# Nanobody substitutions against a VbhA domain protein

The target is an antitoxin VbhA domain-containing protein from Zetaproteobacteria.

Target sequence: MSFSDSPYDSPQAWYAAAIARETMLAVEEIRRRQLLADAHNAANNIRDPEVLSDQRLYIHGYMELEEYQSYLFSKYSKG

Starting nanobody, numbered sequentially along the chain: EVQLVESGGGLVQAGGSLRLSCVASGITSSGYIAAWYRQPPGNERDWVATILSFFTSYADSVKGRFTVSRDNAKNTLYLQMNSLEPEDTATYYCWDFSNKIWGQGTLVTVSS

Folding the sequences together gives this model.
Amino acid sequence: MSFSDSPYDSPQAWYAAAIARETMLAVEEIRRRQLLADAHNAANNIRDPEVLSDQRLYIHGYMELEEYQSYLFSKYSKG
Amino acid sequence: EVQLVESGGGLVQAGGSLRLSCVASGITSSGYIAAWYRQPPGNERDWVATILSFFTSYADSVKGRFTVSRDNAKNTLYLQMNSLEPEDTATYYCWDFSNKIWGQGTLVTVSS
């Protein structure tokens, strides 16, 4: 998926569609992703609830890395 | 209005270290996706490092020597540069993907 190619009308629609998916990510992998996110958030003072909510998309396997990148670029590239 | 201001550049001998800062001013919610680039004298601007969410990535030429980080409470992006080499000489720029803006740059000169 290219960074400029979004199949959704808005980031909100994209988020909603993603969290409705069945995920197949193992619990151990979810825990590993959460630990990586926790370490980064602590080291970089990341506390914004919207940022933390976006991280769930990758942590829980609703999106893999390429889709998660495209989502973030779509959501935060305004104007 | 959002502005980015880089600082911390200077003259340093090979093998030395510097830490660059990029402070964002104005109203910004970004800090999720940001990058460092550098422009060696007479050359094109090259990618150096990116923070994307809780991931970091680096150009091969700087891996193991440079570390990108941030302090979201201060709206500041950092680049820690260790084991500097003369080829690291460049003007370093930060880039904010959310607002699509560059800073003014900070000059790093590494002498042999």

All structures and binding outcomes here are computational predictions, and none has been tested experimentally.

## Trial 1

The starting design is the first reference. What happens with Y to F at position 32 (CDR1), F to Y at 54 and F to S at 55 (CDR2), and F to M at 97 (CDR3)? On the target, the original residues touch V51 and Y76 (from position 32), L36, A37, H40, Q55, Y58 and I59 (from 54), Y58 and L65 (from 55), and F73 (from 97).

Prediction: The variant is predicted to bind worse and cannot be placed reliably, leaving its contacts unknown. Removing two aromatic rings may cost hydrophobic packing.

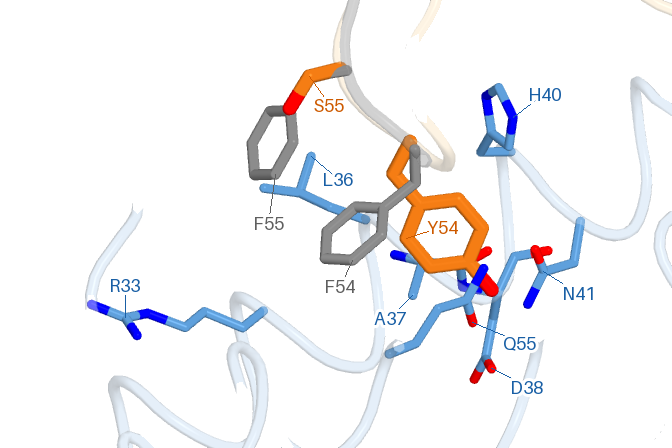
Substitutions F to Y at 54 and F to S at 55, overlaid on the reference pose near target L36, A37 and H40, with old side chains gray, new ones orange and target residues blue. Dashes in these pictures mark polar contacts in a single prediction; the text counts only contacts that most of the models share.

## Trial 2

What about Y to F at position 32, I to G at 33, S to P at 53 and F to Y at 54? Binder I33, in CDR1, rests against target L72 and F73. Binder S53, in CDR2, hydrogen-bonds to target Y68 and, through its backbone, to target H40.

Prediction: The set is predicted to be deleterious, with no dependable pose. Glycine has no side chain to bury, and proline lacks serine's hydroxyl and backbone NH, so either could contribute.

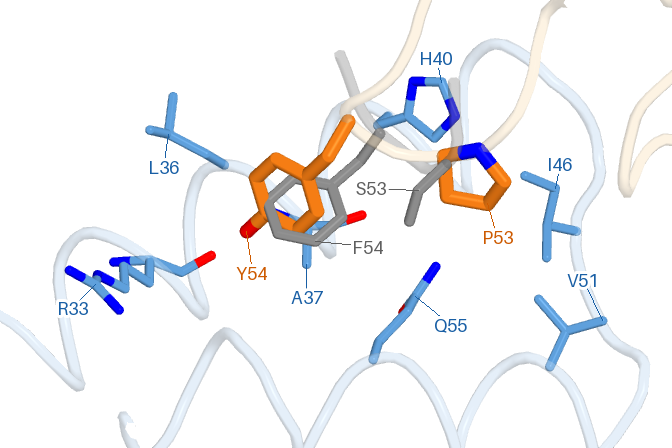
F to Y at 54 and S to P at 53, with target L36, A37 and H40.

## Trial 3

How does the binder take Y to I at position 32, L to F at 52, F to K at 55 and S to A at 98? Binder L52, in CDR2, contacts target Q69, L72 and F73, while binder S98, in CDR3, hydrogen-bonds to the backbone of target Y76.

Prediction: Binding is predicted to be worse, and the pose is uncertain. Lysine may suit the surface of target Y58 and L65 poorly, and alanine cannot make serine's side-chain hydrogen bond.

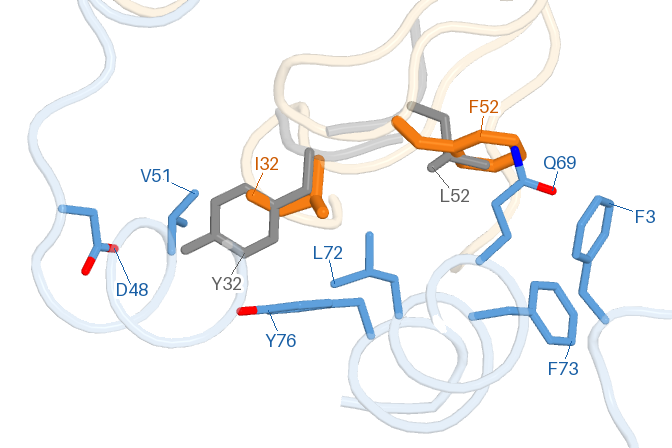
Y to I at 32 and L to F at 52, with target V51, L72 and F73.

## Trial 4

What follows from Y to D at position 32, F to Y at 54, F to N at 97 and S to I at 98? Binder Y32 and S98 both meet target Y76, F54 lies against target L36 and A37, and F97 leans on target F73.

Prediction: This is predicted to be strongly deleterious, and no trustworthy complex emerges. Trading two contacting rings for small polar groups plausibly strips away packing.

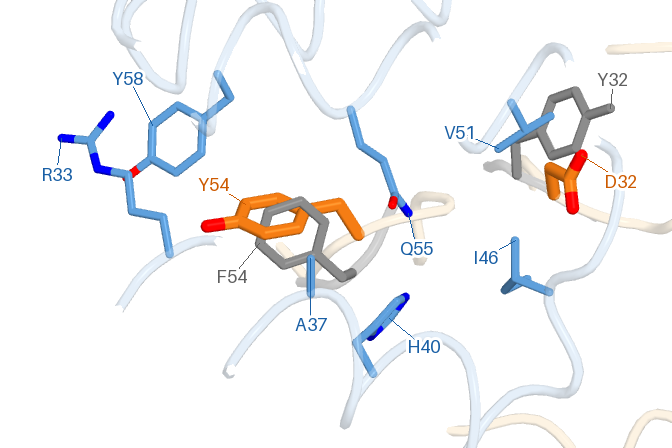
F to Y at 54 and Y to D at 32, with target A37, H40 and V51.

## Trial 5

Can the interface accept I to V at position 33, L to Y at 52, S to Q at 53 and F to V at 97? Binder I33, L52 and F97 converge on target F73, and S53 bonds to target H40 and Y68.

Prediction: The variant is predicted to bind worse, with its placement unresolved. The shorter valines may leave target F73 less covered, and glutamine may be too long for serine's place.

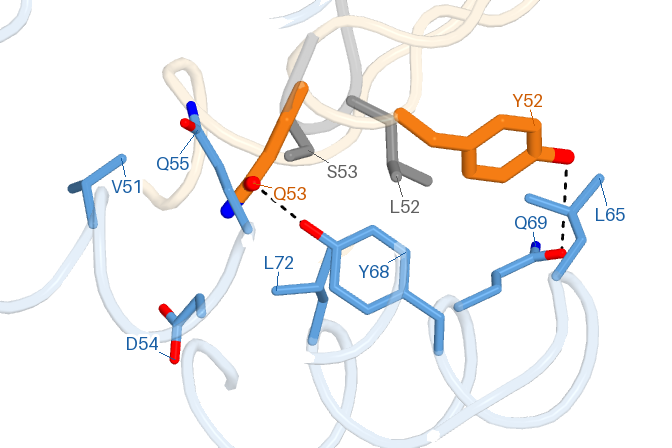
S to Q at 53 and L to Y at 52, with target Y68, Q69 and L72.

## Trial 6

What is the effect of Y to Q at position 32, F to L at 54, F to S at 55 and S to L at 98? Binder F54 and F55 share target Y58, while Y32 and S98 share target Y76.

Prediction: The combination is predicted to be deleterious and gives no clear binding geometry. Losing the ring at 55 or the hydroxyl at 98 may matter, though neither is tested alone.

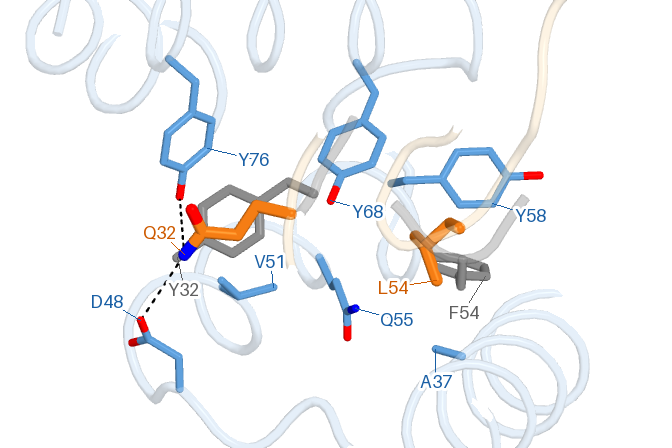
F to L at 54 and Y to Q at 32, with target V51, Y58 and Y76.

## Trial 7

How do Y to N at position 32, I to L at 33, S to N at 53 and F to W at 54 fare? The old CDR1 pair touches target V51, L72, F73 and Y76, and the old CDR2 pair flanks target H40.

Prediction: Worse binding is predicted, without a reliable pose. Larger side chains at both 53 and 54 could crowd the region around target H40.

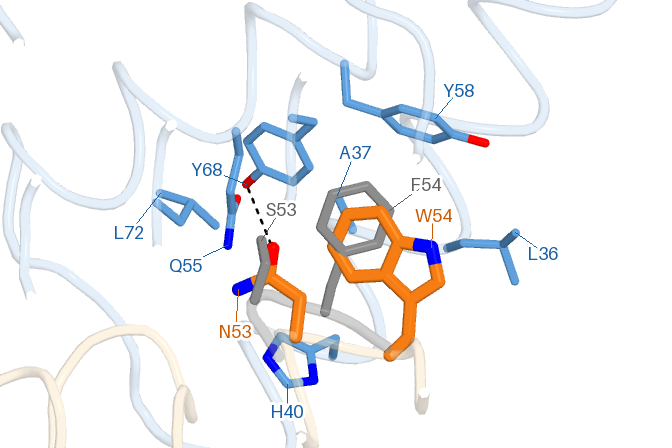
F to W at 54 and S to N at 53, with target H40, Y58 and Y68.

## Trial 8

What comes of G to F at position 31, Y to E at 32, F to G at 54 and S to K at 57? Binder G31 (CDR1) and S57 (CDR2) have no lasting contacts, Y32 meets target V51 and Y76, and F54 spans the patch around target A37 and Y58.

Prediction: These substitutions are predicted to be deleterious, and the pose is doubtful. Glycine at 54 is a likely contributor, since it removes a broadly contacting side chain.

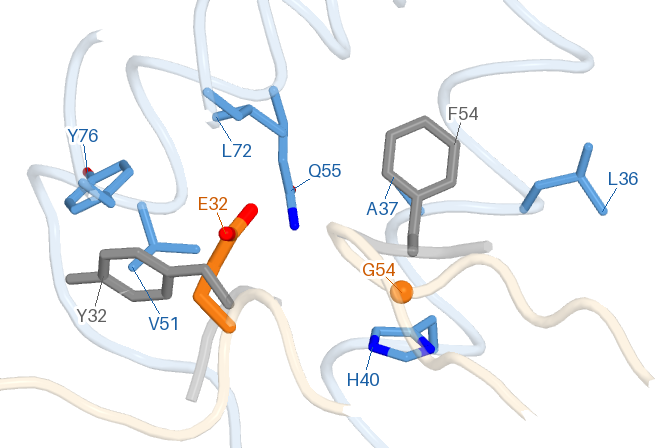
F to G at 54 and Y to E at 32, overlaid on the reference pose near target A37, H40 and V51.

## Trial 9

What about I to T at position 33, L to I at 52, S to N at 53 and F to L at 97? The three old hydrophobic residues surround target F73, and binder S53 sits against target Y68.

Prediction: The design is predicted to bind worse and has no well-defined placement. Even modest changes in shape and polarity may disturb the fit around target F73 when combined.

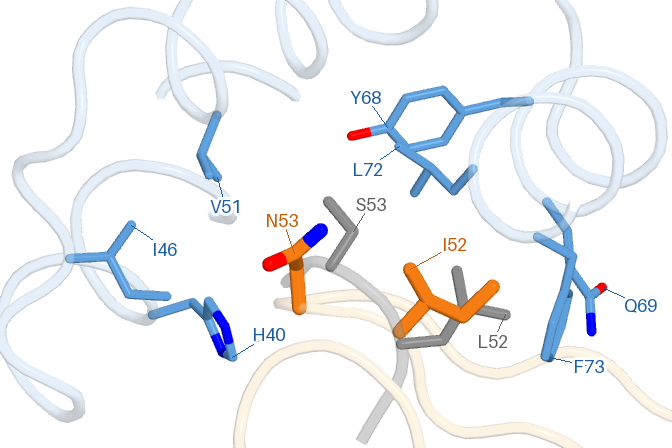
S to N at 53 and L to I at 52, with target Y68, L72 and F73.

## Trial 10

How does binding respond to I to S at position 33, F to Y at 54, F to I at 97 and S to L at 98? Binder I33 and F97 touch target F73, F54 reaches target Y58, and S98 bonds to target Y76.

Prediction: The effect is predicted to be deleterious, with contacts undetermined. Tyrosine at 54 recurs in poorer variants, but always alongside other substitutions, so it cannot be singled out.

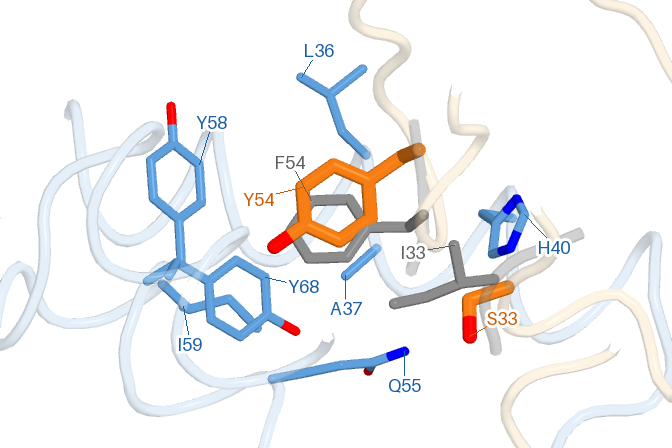
F to Y at 54 and I to S at 33, with target L36, H40 and Y58.

## Trial 11

What happens with I to V at position 33, S to N at 53, S to D at 98 and K to V at 100? Binder I33 meets target L72 and F73, both serines make hydrogen bonds, and K100, in CDR3, only grazes target S77, K78 and G79.

Prediction: The variant is predicted to bind worse, and its pose is unreliable. Replacing both serines may disrupt the bonds to target Y68 and Y76.

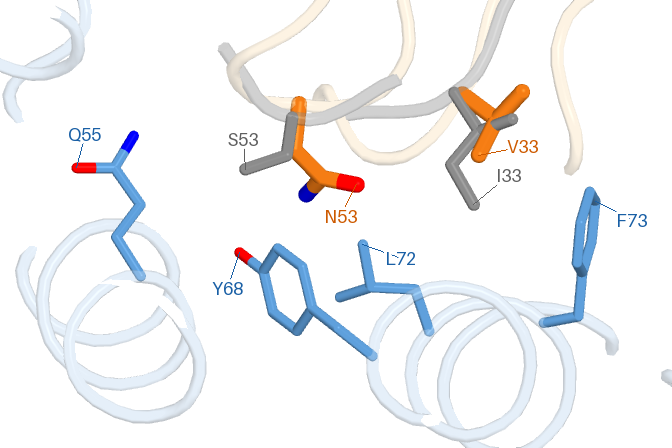
S to N at 53 and I to V at 33, overlaid on the reference pose near target Y68, L72 and F73.

## Trial 12

What follows from S to G at position 30, G to N at 31, L to F at 52 and F to I at 54? Binder S30 and G31, in CDR1, make no persistent contact. L52 touches target Q69, L72 and F73, and F54 covers the patch around target A37 and Y58.

Prediction: The set is predicted to be beneficial, and all four substitutions enter the new reference. Binder F52 keeps leucine's partners, I54 keeps phenylalanine's except target I59, and G30 and N31 stay clear. Both contacting positions remain hydrophobic, which probably preserves packing, but the contacts do not explain the gain.

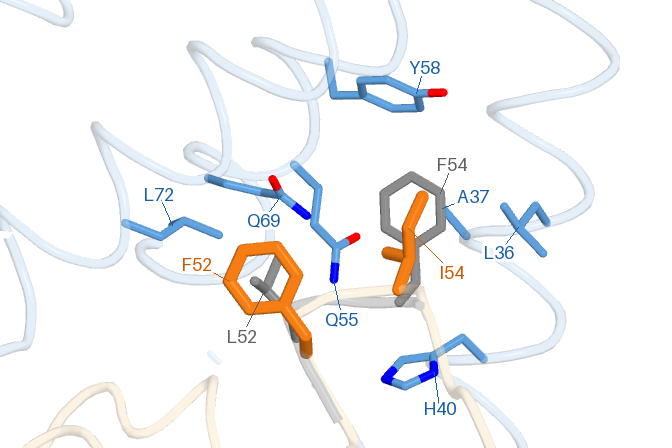
F to I at 54 and L to F at 52, with target A37, Y58 and L72.

## Trial 13

How does this reference take I to Y at position 27, G to I at 30, I to H at 51 and F to M at 97? Binder I27 and G30, in CDR1, lack steady partners. I51, in CDR2, rests on target H40, and F97 on target F73.

Prediction: Much worse binding is predicted, with no credible pose. A polar histidine at 51 or the missing ring at 97 could be responsible.

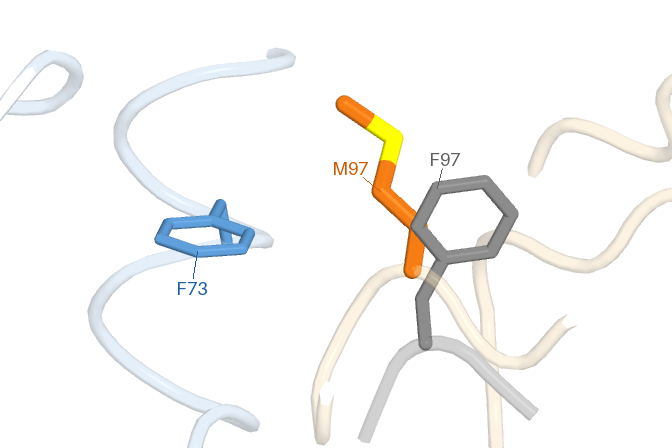
F to M at 97, with target F73.

## Trial 14

What about I to L at position 27, G to L at 30, Y to N at 32 and F to Y at 52? The first two have no regular contacts. Binder Y32 now touches target V51, D54, L72 and Y76 and hydrogen-bonds to the V51 backbone, while F52 meets target Q69, L72 and F73.

Prediction: The change is predicted to be deleterious. Neither leucine engages the target. Binder N32 keeps target V51 and Y76, with its hydrogen bond now going to Y76, and S98 bonds to Y76 backbone to backbone instead. Binder Y52 gains a hydrogen bond to target Q69 but leaves L72 and F73, suggesting that the bond does not repay the lost packing.

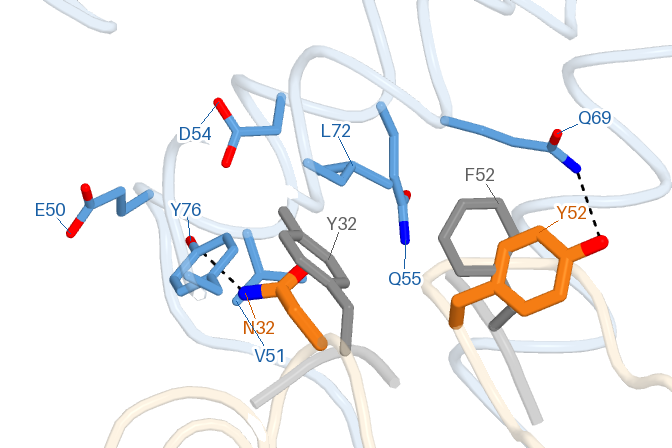
Y to N at 32 and F to Y at 52, with target Q69, L72 and Y76.

## Trial 15

What comes of Y to R at position 32, I to Y at 33, F to L at 55 and F to Y at 97? Binder Y32 lies against target V51 and Y76, I33 and F97 share target F73, and F55 touches target Y58 and L65.

Prediction: These substitutions are predicted to be strongly deleterious, and the binder cannot be positioned with confidence. Two tyrosines may be too bulky or polar beside target F73.

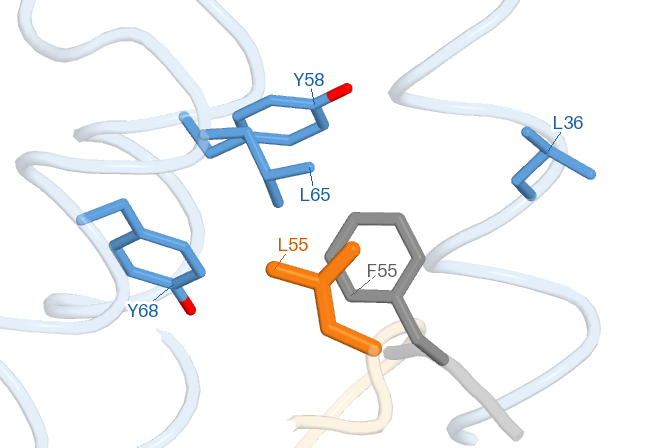
F to L at 55, with target Y58, L65 and Y68.

## Trial 16

How do G to S at position 30, F to L at 52, I to F at 54 and S to T at 57 fare? The first three restore starting residues. Binder F52 contacts target Q69, L72 and F73, I54 contacts target L36, A37, H40, Q55 and Y58, and G30 and S57 have no steady partners.

Prediction: The variant is predicted to bind worse. Binder S30 hydrogen-bonds to target D48, F54 regains target I59, L52 keeps the same partners, and T57 stays clear. The added contacts do not explain the decline, but the result suggests that N31, which is retained, does not account for the earlier gain alone.

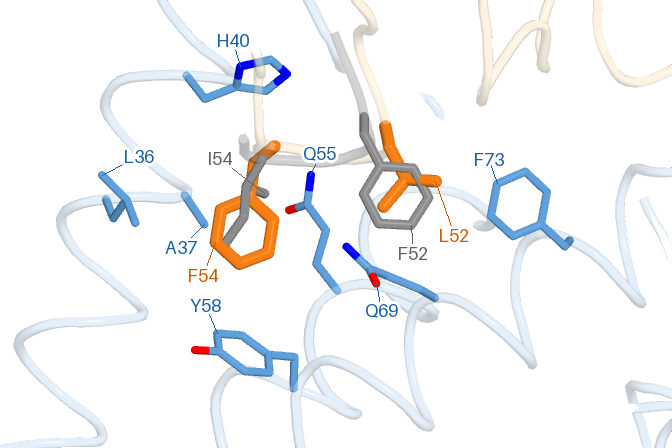
I to F at 54 and F to L at 52, with target A37, Y58 and F73.

## Trial 17

What is the effect of G to P at position 30, Y to E at 32, F to M at 52 and K to N at 100? Binder G30 has no lasting contact, and Y32 touches target V51, D54, L72 and Y76. F52 meets target Q69, L72 and F73, and K100 brushes target K78 and G79.

Prediction: The set is predicted to be strongly beneficial and becomes the reference. Binder P30 now rests on target V51, and E32 keeps V51 and Y76 while losing tyrosine's other contacts. M52 retains all three partners, N100 has no steady contact, and the unchanged F97 extends to target Y76 and S77. Proline may stiffen CDR1 and flexible methionine may fit its patch more closely, though neither is isolated. Glutamate at 32 also appeared in trial 8, so its value likely depends on the accompanying residues.

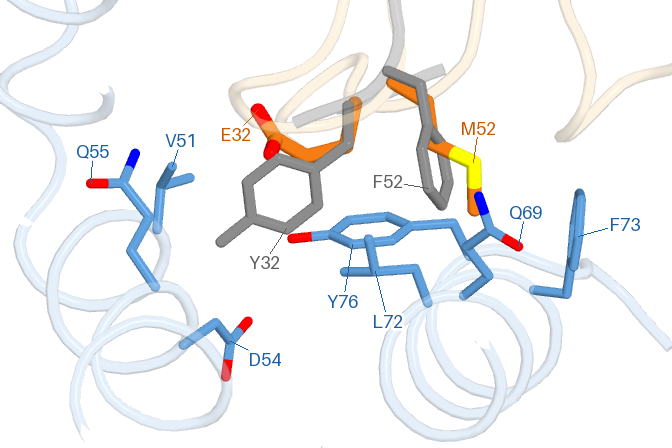
F to M at 52 and Y to E at 32, with target V51, F73 and Y76.

## What the target wants from a binder

The best design comes from trial 17 and carries P30, N31, E32, M52, I54 and N100. It is predicted to bind far better than the start, with moderate confidence in its interface.

Final sequence: EVQLVESGGGLVQAGGSLRLSCVASGITSPNEIAAWYRQPPGNERDWVATIMSIFTSYADSVKGRFTVSRDNAKNTLYLQMNSLEPEDTATYYCWDFSNNIWGQGTLVTVSS

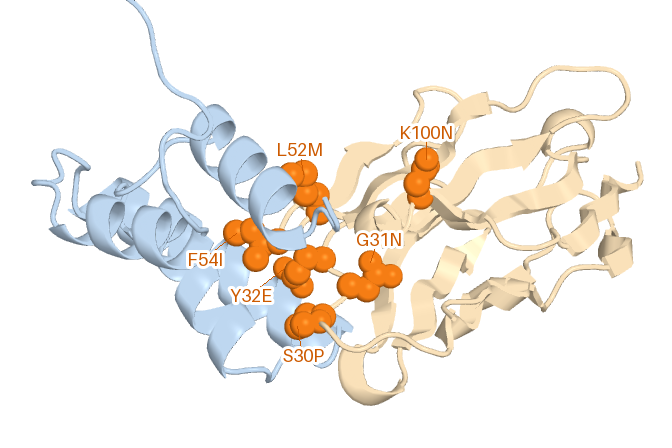
The final complex, with the target pale blue, the binder pale orange and side chains that differ from the start as orange spheres.

The predictions favor hydrophobic cover of the target's helices. Binder I33, M52 and F97 surround target F73, I54 meets target L36, A37, H40 and Q55, and F55 meets target L36, Y58, L65 and Y68. Positions 52 and 54 accept different nonpolar shapes, and 32 need not be aromatic, since E32 works alongside P30 at target V51.

They also favor keeping the small serines at 53 and 98, which hydrogen-bond to target H40, Y68 and Y76. Binder framework residues R70 and D71 add bonds to target N44 and N45, and binder N99 bonds to target K78, though these positions were never varied.

Every variant replacing binder I33, I51, S53, F55, F97 or S98 is predicted to bind worse, although always with other substitutions present. The predictions favor leaving those residues in place and avoiding trades of hydrophobic packing at target L72 and F73 for an extra hydrogen bond.